Target, a DUF5640 domain-containing protein from Gammaproteobacteria (possibly a single domain of it): MNHLTRSYKLFAVVCLSAFLFACASTPNYSEYILGQWDTEISGFPITLEYSDTEISVIGFGQSIPYVLEGNTISFEFQGMQVSTIEIVSDNEMVHTNTTTQAEQTMKRKL

Starting nanobody (VHH): QVQLVESGGGLVQAGGSLRLSCAASGSIASAFLTGWYRQAPGKQRELVAAILSNGIISYADSVKGRFTLSRDNAKNTVYLQMNSLKPEDTAVYYCNVYYNQDYWGQGTQVTVSS

A model of the two together, with the target as the first chain:
């Protein structure tokens, strides 16, 4: 009884500790993406700006609302666009379009 | 899907001129980006000239002052006027249109002899 109870308590502590580390390391994508990011469209350099609700291209004067759920961002731009976000570093992310699998590297404009 | 058909390539002597045309099946006026790219043997495809929907145009440094990008929205056609051609301009030239993804033509060969 005590050996089985100790094994359960140890297993529960290990699982809880792993869960806490996973939660502590889980990115806040909505905070991470805020601000200006340098990228390219087909080799043409552009700068994107993410507010808490909208995306804009610097120089265009218009913005588009987006939805962010976990690491998935979606917005209407010539049809529904859906991408997954990979955080490479504090200042670099990659968006992968779920339909085309095209990757777009973005570097934070500091 | 958008289809792009390039024409106007060929063999030309250095210092000569060519005009490339690209006819699109979709509206080029609604494209976010429209332009021309080129790829020489053993090299990566590179931007030659492109225009954004807000009218900003970019040229590669190597072609600036010699090449002119233009559009005819009524004909759904984009042009590349290439003047003062050099042997270094020898490549396959591709038309590109970006709405929410890239669409490429089949390419047209430009060969500039010395």
């Amino acid at each position: 009884m005590n050996h089985l109870t100790r094994s359960y308590k140890l297993f529960a502590v290990v699982c809880l500790s792993a869960f806490l580390f996973a939660c502590a390391s889980t990115p806040n994508y909505s905070e991470y993406i805020l601000g200006q990011w340098d990228t390219e469209i087909s080799g043409f350099p552009i700068t994107l700006e993410y507010s808490d609700t909208e995306i804009s291209v610097i120089g265009f004067g218009q913005s588009i609302p987006y939805v962010l759920e976990g690491n998935t961002i979606s917005f209407e731009f010539q049809g529904m666009q859906v991408s997954t976000i990979e955080i490479v570093s504090d200042n670099e992310m990659v968006h992968t379009n779920t339909t085309t699998q095209a990757e777009q590297t973005m570097k934070r404009k500091l | 899907q958008v289809q792009l058909v390039e024409s106007g390539g060929g063999l030309v002597q250095a210092g000569g001129s060519l005009r490339l045309s690209c006819a699109a099946s979709g509206s080029i006026a609604s494209a976010f980006l429209t332009g021309w790219y080129r790829q020489a043997p053993g090299k990566q495809r590179e931007l030659v000239a492109a225009i954004l929907s807000n009218g900003i145009i970019s040229y590669a440094d190597s072609v600036k002052g010699r090449f002119t990008l233009s559009r005819d929205n009524a004909k759904n056609t984009v042009y590349l006027q290439m003047n003062s051609l050099k042997p270094e301009d020898t490549a396959v030239y591709y038309c590109n249109v970006y709405y929410n993804q890239d669409y490429w033509g089949q390419g047209t060969q430009v060969t500039v002899s010395s």

The site centred on target residues I41, F44, F60 and F77, a hydrophobic set drawn from strands and loops, with hydrogen-bonding groups at target S42, G59 and Q78. The nanobody engaged it with all three CDRs and framework residue Y37. Numbering runs sequentially along each chain rather than by an antibody scheme. All structures and effects on binding came from a model's predictions, and none was measured.

## Variant 1: S53L

Binder S53 in CDR2 only grazed target F60. Changing it to leucine was predicted to weaken binding greatly. L53 made no more contact than serine had, although binder F32 picked up target I46 and V57, and binder L33 picked up target S42. These contacts do not explain the loss.

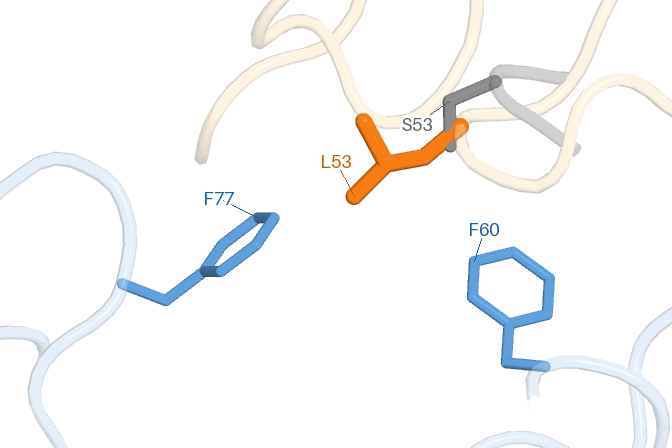
S53L with target F60 and F77, showing the old side chain in gray, the new one in orange and target residues in blue. Each close-up shows one of several predicted models, with close polar atoms joined by dashes; the text follows the consensus of the predictions, so the two can differ.

## Variant 2: S30N+I51V

Binder S30 in CDR1 made a backbone hydrogen bond to target Q78, while I51 in CDR2 had no consistent contact. The pair came out ahead in the prediction and became the running best. N30 kept the backbone bond and V51 brushed target F44. So little moved that the cause is unclear, and neither change can be credited alone.

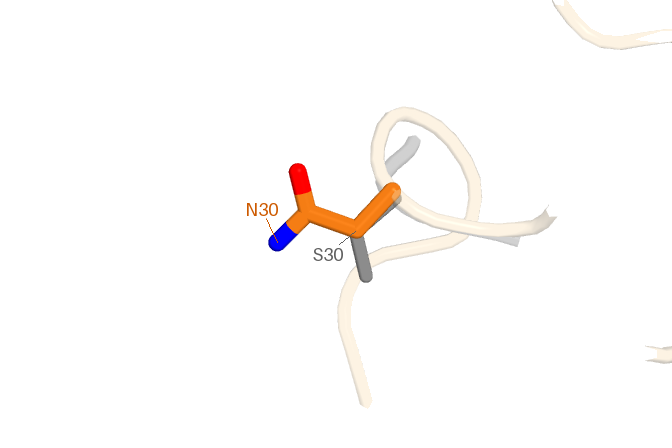
S30N, with no target residue near enough to be drawn.

## Variant 3: F32V

In the running best, CDR1 residue F32 lay against target I41, V57, F60 and F77. The calculation strongly disfavored valine. V32 retained only target F77, though binder L52 gained target I46. Valine is hydrophobic, but probably too short to span the patch that the phenyl ring covered.

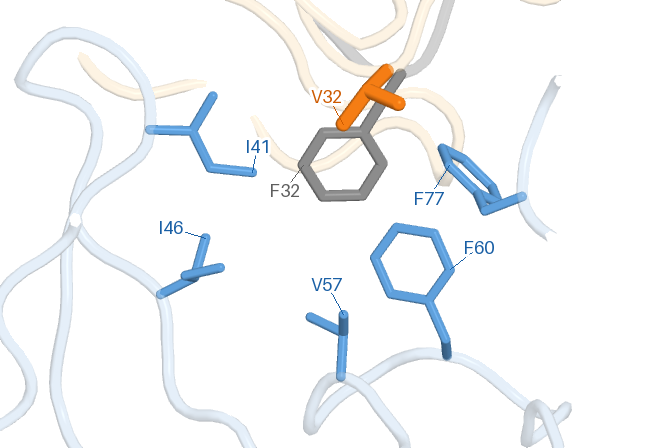
F32V with target I41, I46, V57, F60 and F77.

## Variant 4: Y99N

Binder Y99 in CDR3 rested against target Q78. With asparagine there, the design underperformed badly in silico. N99 hardly reached that glutamine, although binder N100 gained packing and a backbone hydrogen bond with it. A flat ring offers a broad surface to a glutamine side chain, which the neighbor's new contacts apparently could not replace.

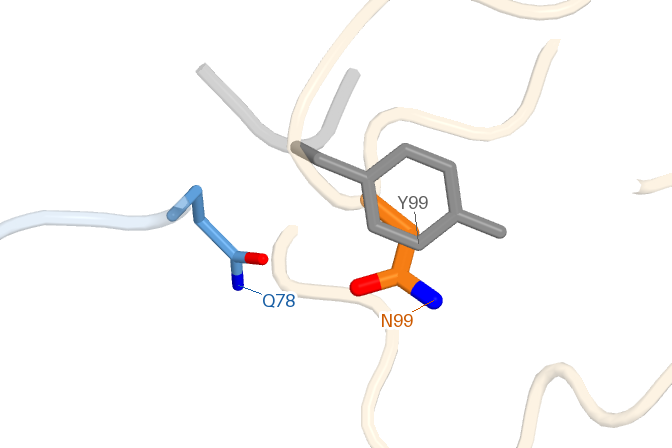
Y99N with target Q78.

## Variant 5: Y98V

The adjacent binder tyrosine, Y98, contacted target I41. The valine variant fell far behind in the prediction. V98 still met target I41, binder N96 gained a hydrogen bond to target S42, and binder N100 gained contacts with target Q78. However, binder F32 lost target F77, suggesting that the tyrosine's bulk helped seat the neighboring loop.

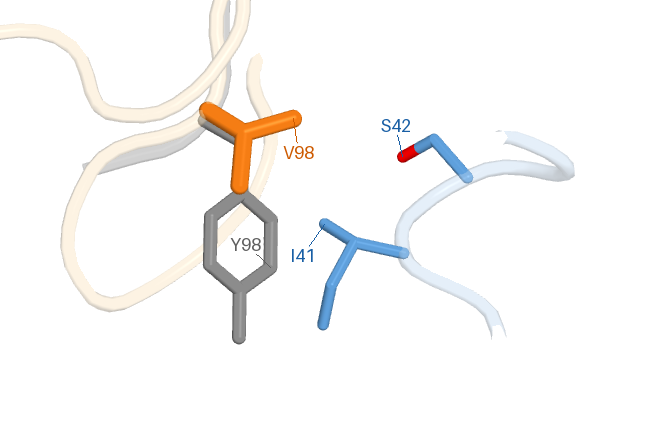
Y98V with target I41 and S42.

## Variant 6: S53V+D102T

Binder S53 skimmed target F60, and D102 in CDR3 hydrogen-bonded to target S42. Together the changes were predicted to weaken binding. V53 made fuller contact with target F60 and T102 kept the hydrogen bond, so the contacts give no clear reason. A hydroxyl may be a poorer partner for serine than a carboxylate, but either change could be responsible.

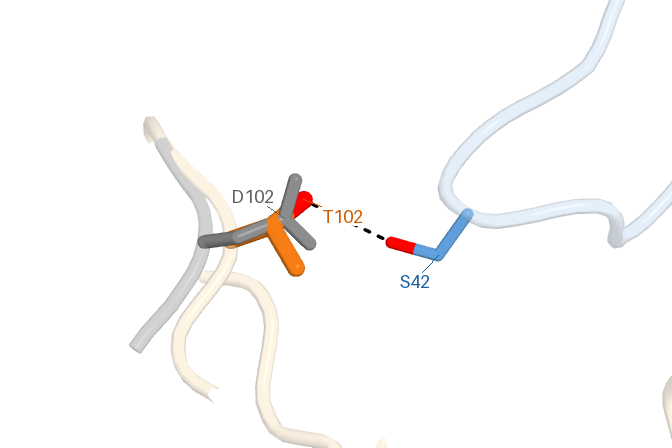
D102T with target S42.

## Variant 7: F32I+Y99P

Binder F32 covered target I41, V57, F60 and F77, and binder Y99 lay against target Q78. This variant was heavily disfavored by the calculation, and the nanobody could not be placed reliably. Losing both rings is a plausible cause, and proline may also have distorted CDR3.

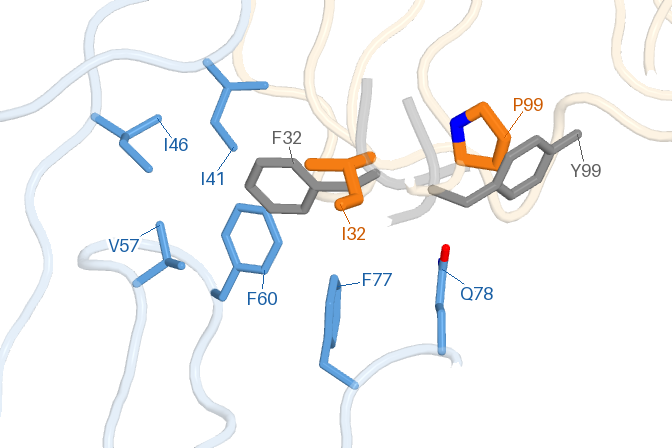
F32I+Y99P with target I41, I46, V57, F60, F77 and Q78.

## Variant 8: I56R

Binder I56 in CDR2 had only marginal contact with target F44. Arginine outperformed it in silico and was carried forward. R56 lay against target F44 and hydrogen-bonded to the backbone of target P45. Its length probably allowed both, with the hydrocarbon stem meeting the ring and the guanidinium reaching a carbonyl.

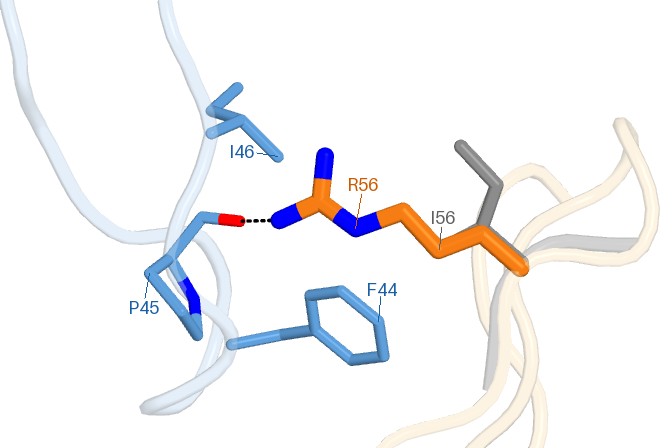
I56R with target F44, P45 and I46.

## Variant 9: S58K

Binder S58, also in CDR2, already touched target F44. Lysine was predicted to strengthen binding and joined the running best. K58 contacted both target F44 and P45, while binder L33 gained target S42 and framework L47 gained target F44. No salt bridge appeared, so the benefit more likely came from broader packing than from charge.

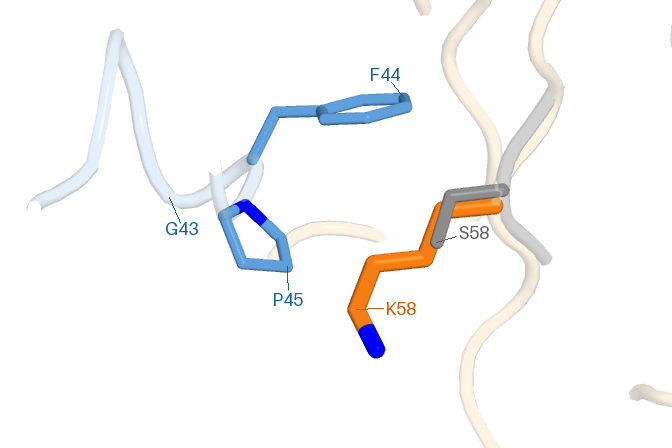
S58K with target G43, F44 and P45.

## Variant 10: N54S+Y99K

Binder N54 in CDR2 hydrogen-bonded to the backbone of target G59 and leaned on target F60, while binder Y99 met target Q78. The pair came out far behind in the prediction. Both new residues kept their packing partners, but the bond to target G59 vanished. Binder L33 also lost target S42, while binder F32 gained target V57. The missing bond, the missing ring or both may account for the drop.

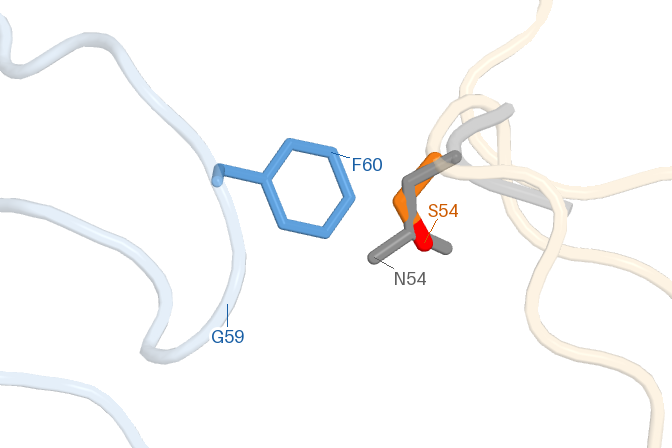
N54S with target G59 and F60.

## Variant 11: A50I

Binder A50 in CDR2 sat directly against target F44. Isoleucine was predicted to weaken binding sharply, and no trustworthy complex emerged. The methyl group probably filled the available space, leaving no room for a larger, branched side chain.

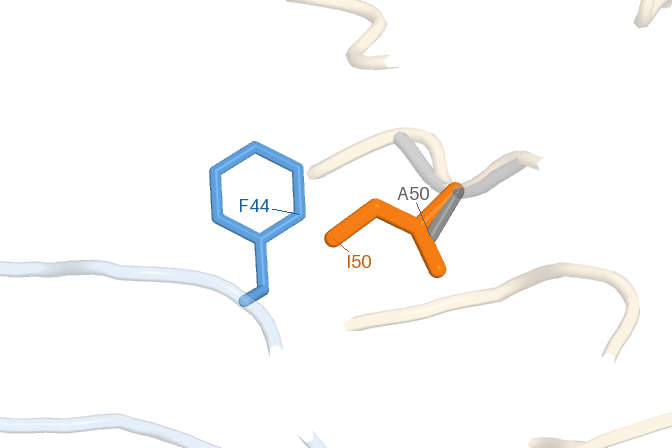
A50I laid onto the earlier design's pose, with target F44.

## Variant 12: I57F

Binder I57 in CDR2 made glancing contact with target F44. Phenylalanine came out about level in the prediction and was not kept. F57 was just as peripheral, although binder F32 gained target V57. This side chain likely points away from the interface, unlike its neighbors on either side.

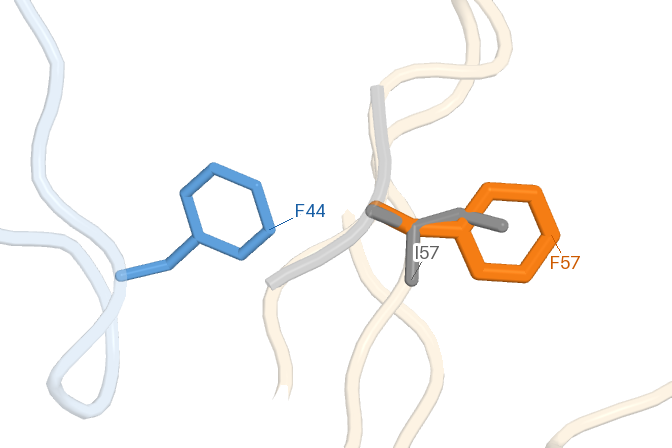
I57F with target F44.

## Variant 13: L52I

Binder L52 in CDR2 bridged target F44 and F60. Its isomer left predicted binding essentially unchanged, and leucine stayed. I52 reached both rings, though binder L33 lost target S42. Similar size and hydrophobicity seem to have been enough.

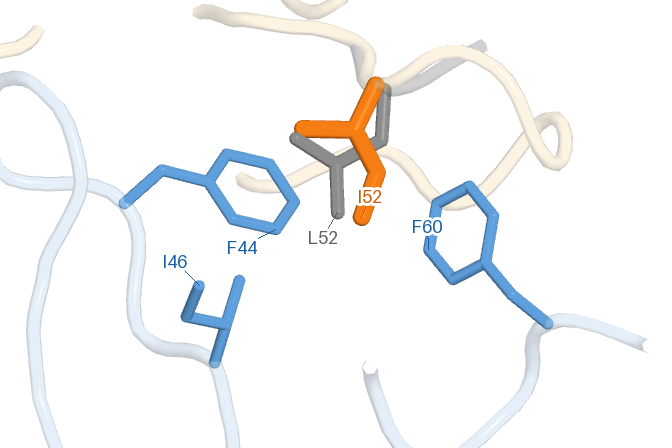
L52I with target F44, I46 and F60.

## Variant 14: L33H+N54Q

Binder L33 in CDR1 nestled against target I41, S42 and F44, while binder N54 engaged target F60 and the G59 backbone. The combination underperformed severely in silico, with no dependable binding geometry. Histidine may fit poorly in a largely hydrophobic spot, and glutamine may overshoot the backbone bond, but the two were not tested separately.

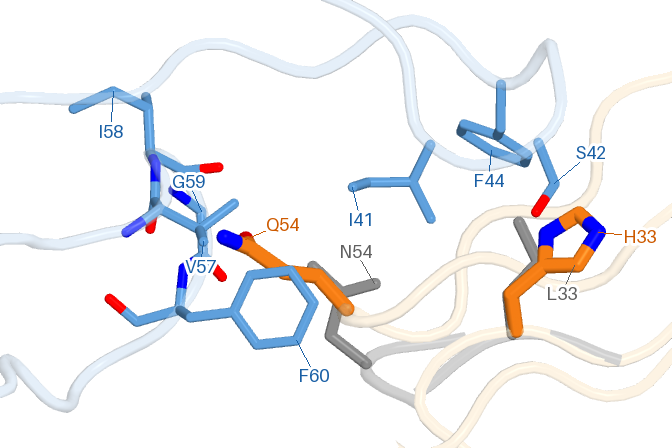
L33H+N54Q laid onto the earlier design's pose, with target residues including I41, S42, F44, G59 and F60.

## Variant 15: L33I+Y98G

Binder L33 and Y98 both touched target I41, with L33 also meeting target S42 and F44. The calculation disfavored this pair by a wide margin. The nanobody docked differently, with I33 holding only target F44 and G98 scarcely reaching target I41 and F77. Removing the tyrosine and reshaping the leucine together probably undermined the grip on target I41.

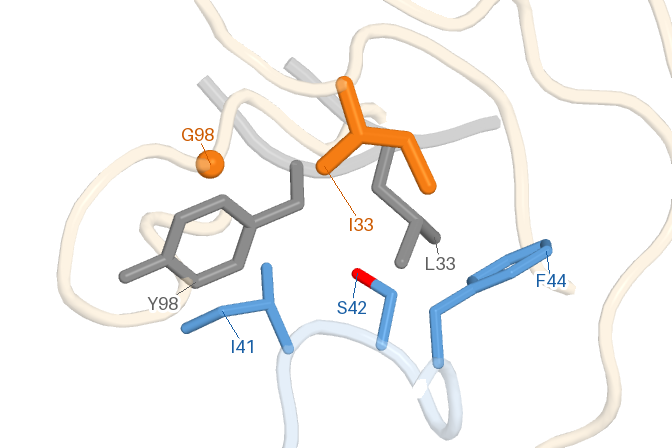
L33I+Y98G with target I41, S42 and F44.

## Variant 16: L52G+R56L

Binder L52 spanned target F44 and F60, and binder R56 engaged target F44 and the P45 backbone. The prediction put this variant far behind. Both new residues made only faint contact, and the bond to target P45 was gone. Binder N30 lost its bond to target Q78 and binder L33 lost target S42, while binder F32 and N54 gained packing with target V57 and G59, respectively. Stripping the cover from the two target rings was the likely cost.

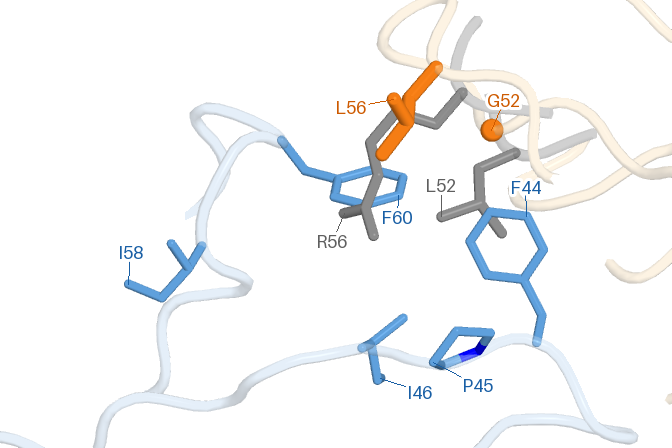
L52G+R56L with target F44, P45, I46, I58 and F60.

## Variant 17: L52P

Binder L52, lying against target F44 and F60, was changed to proline. Binding was predicted to weaken greatly. P52 still touched both rings, but binder R56 lost target F44 and its bond to target P45, and binder L33 lost target S42. Proline restricts the backbone and lacks an amide hydrogen, so it probably reshaped CDR2.

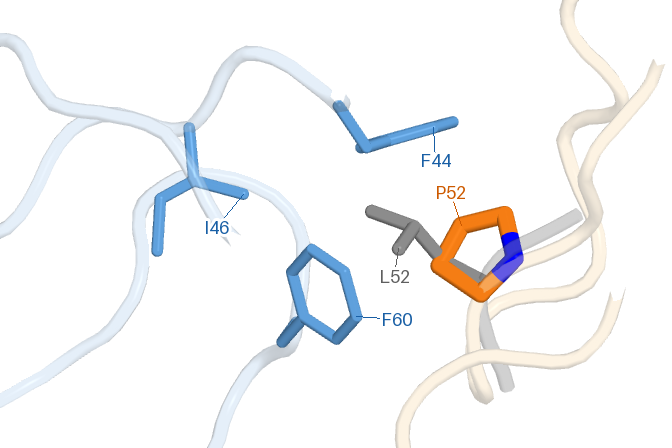
L52P with target F44, I46 and F60.

## The overall best design

The best design carried S30N+I51V+I56R+S58K. It came out far ahead of the start in the prediction, with a confidently modelled interface.

Final sequence: QVQLVESGGGLVQAGGSLRLSCAASGSIANAFLTGWYRQAPGKQRELVAAVLSNGRIKYADSVKGRFTLSRDNAKNTVYLQMNSLKPEDTAVYYCNVYYNQDYWGQGTQVTVSS

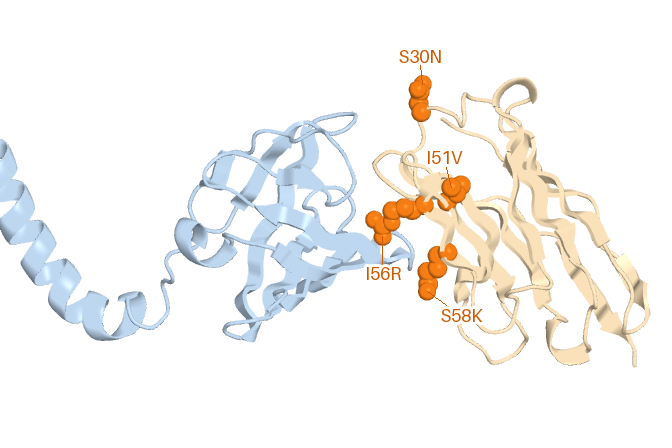
The whole final complex, with the target in pale blue, the binder in pale orange and side chains that differ from the start as orange spheres.

For this target, the predictions favored a binder that covers the hydrophobic patch and hydrogen-bonds to the backbone around it. Aromatic rings were preferred at binder positions 32 (against target I41, F60 and F77), 98 (against target I41) and 99 (against target Q78). Around target F44, the preference was for a small residue at binder position 50, leucine or isoleucine at 52, and long side chains that reach target P45, namely arginine at 56 and lysine at 58.

The calculations also supported keeping binder L33 against target I41 and F44, binder N54 for the target G59 backbone, and binder D102 for target S42, though each was changed only as part of a pair. They argued against replacing the aromatics with smaller residues, adding bulk at binder position 50, placing leucine at 53 or putting proline at 52.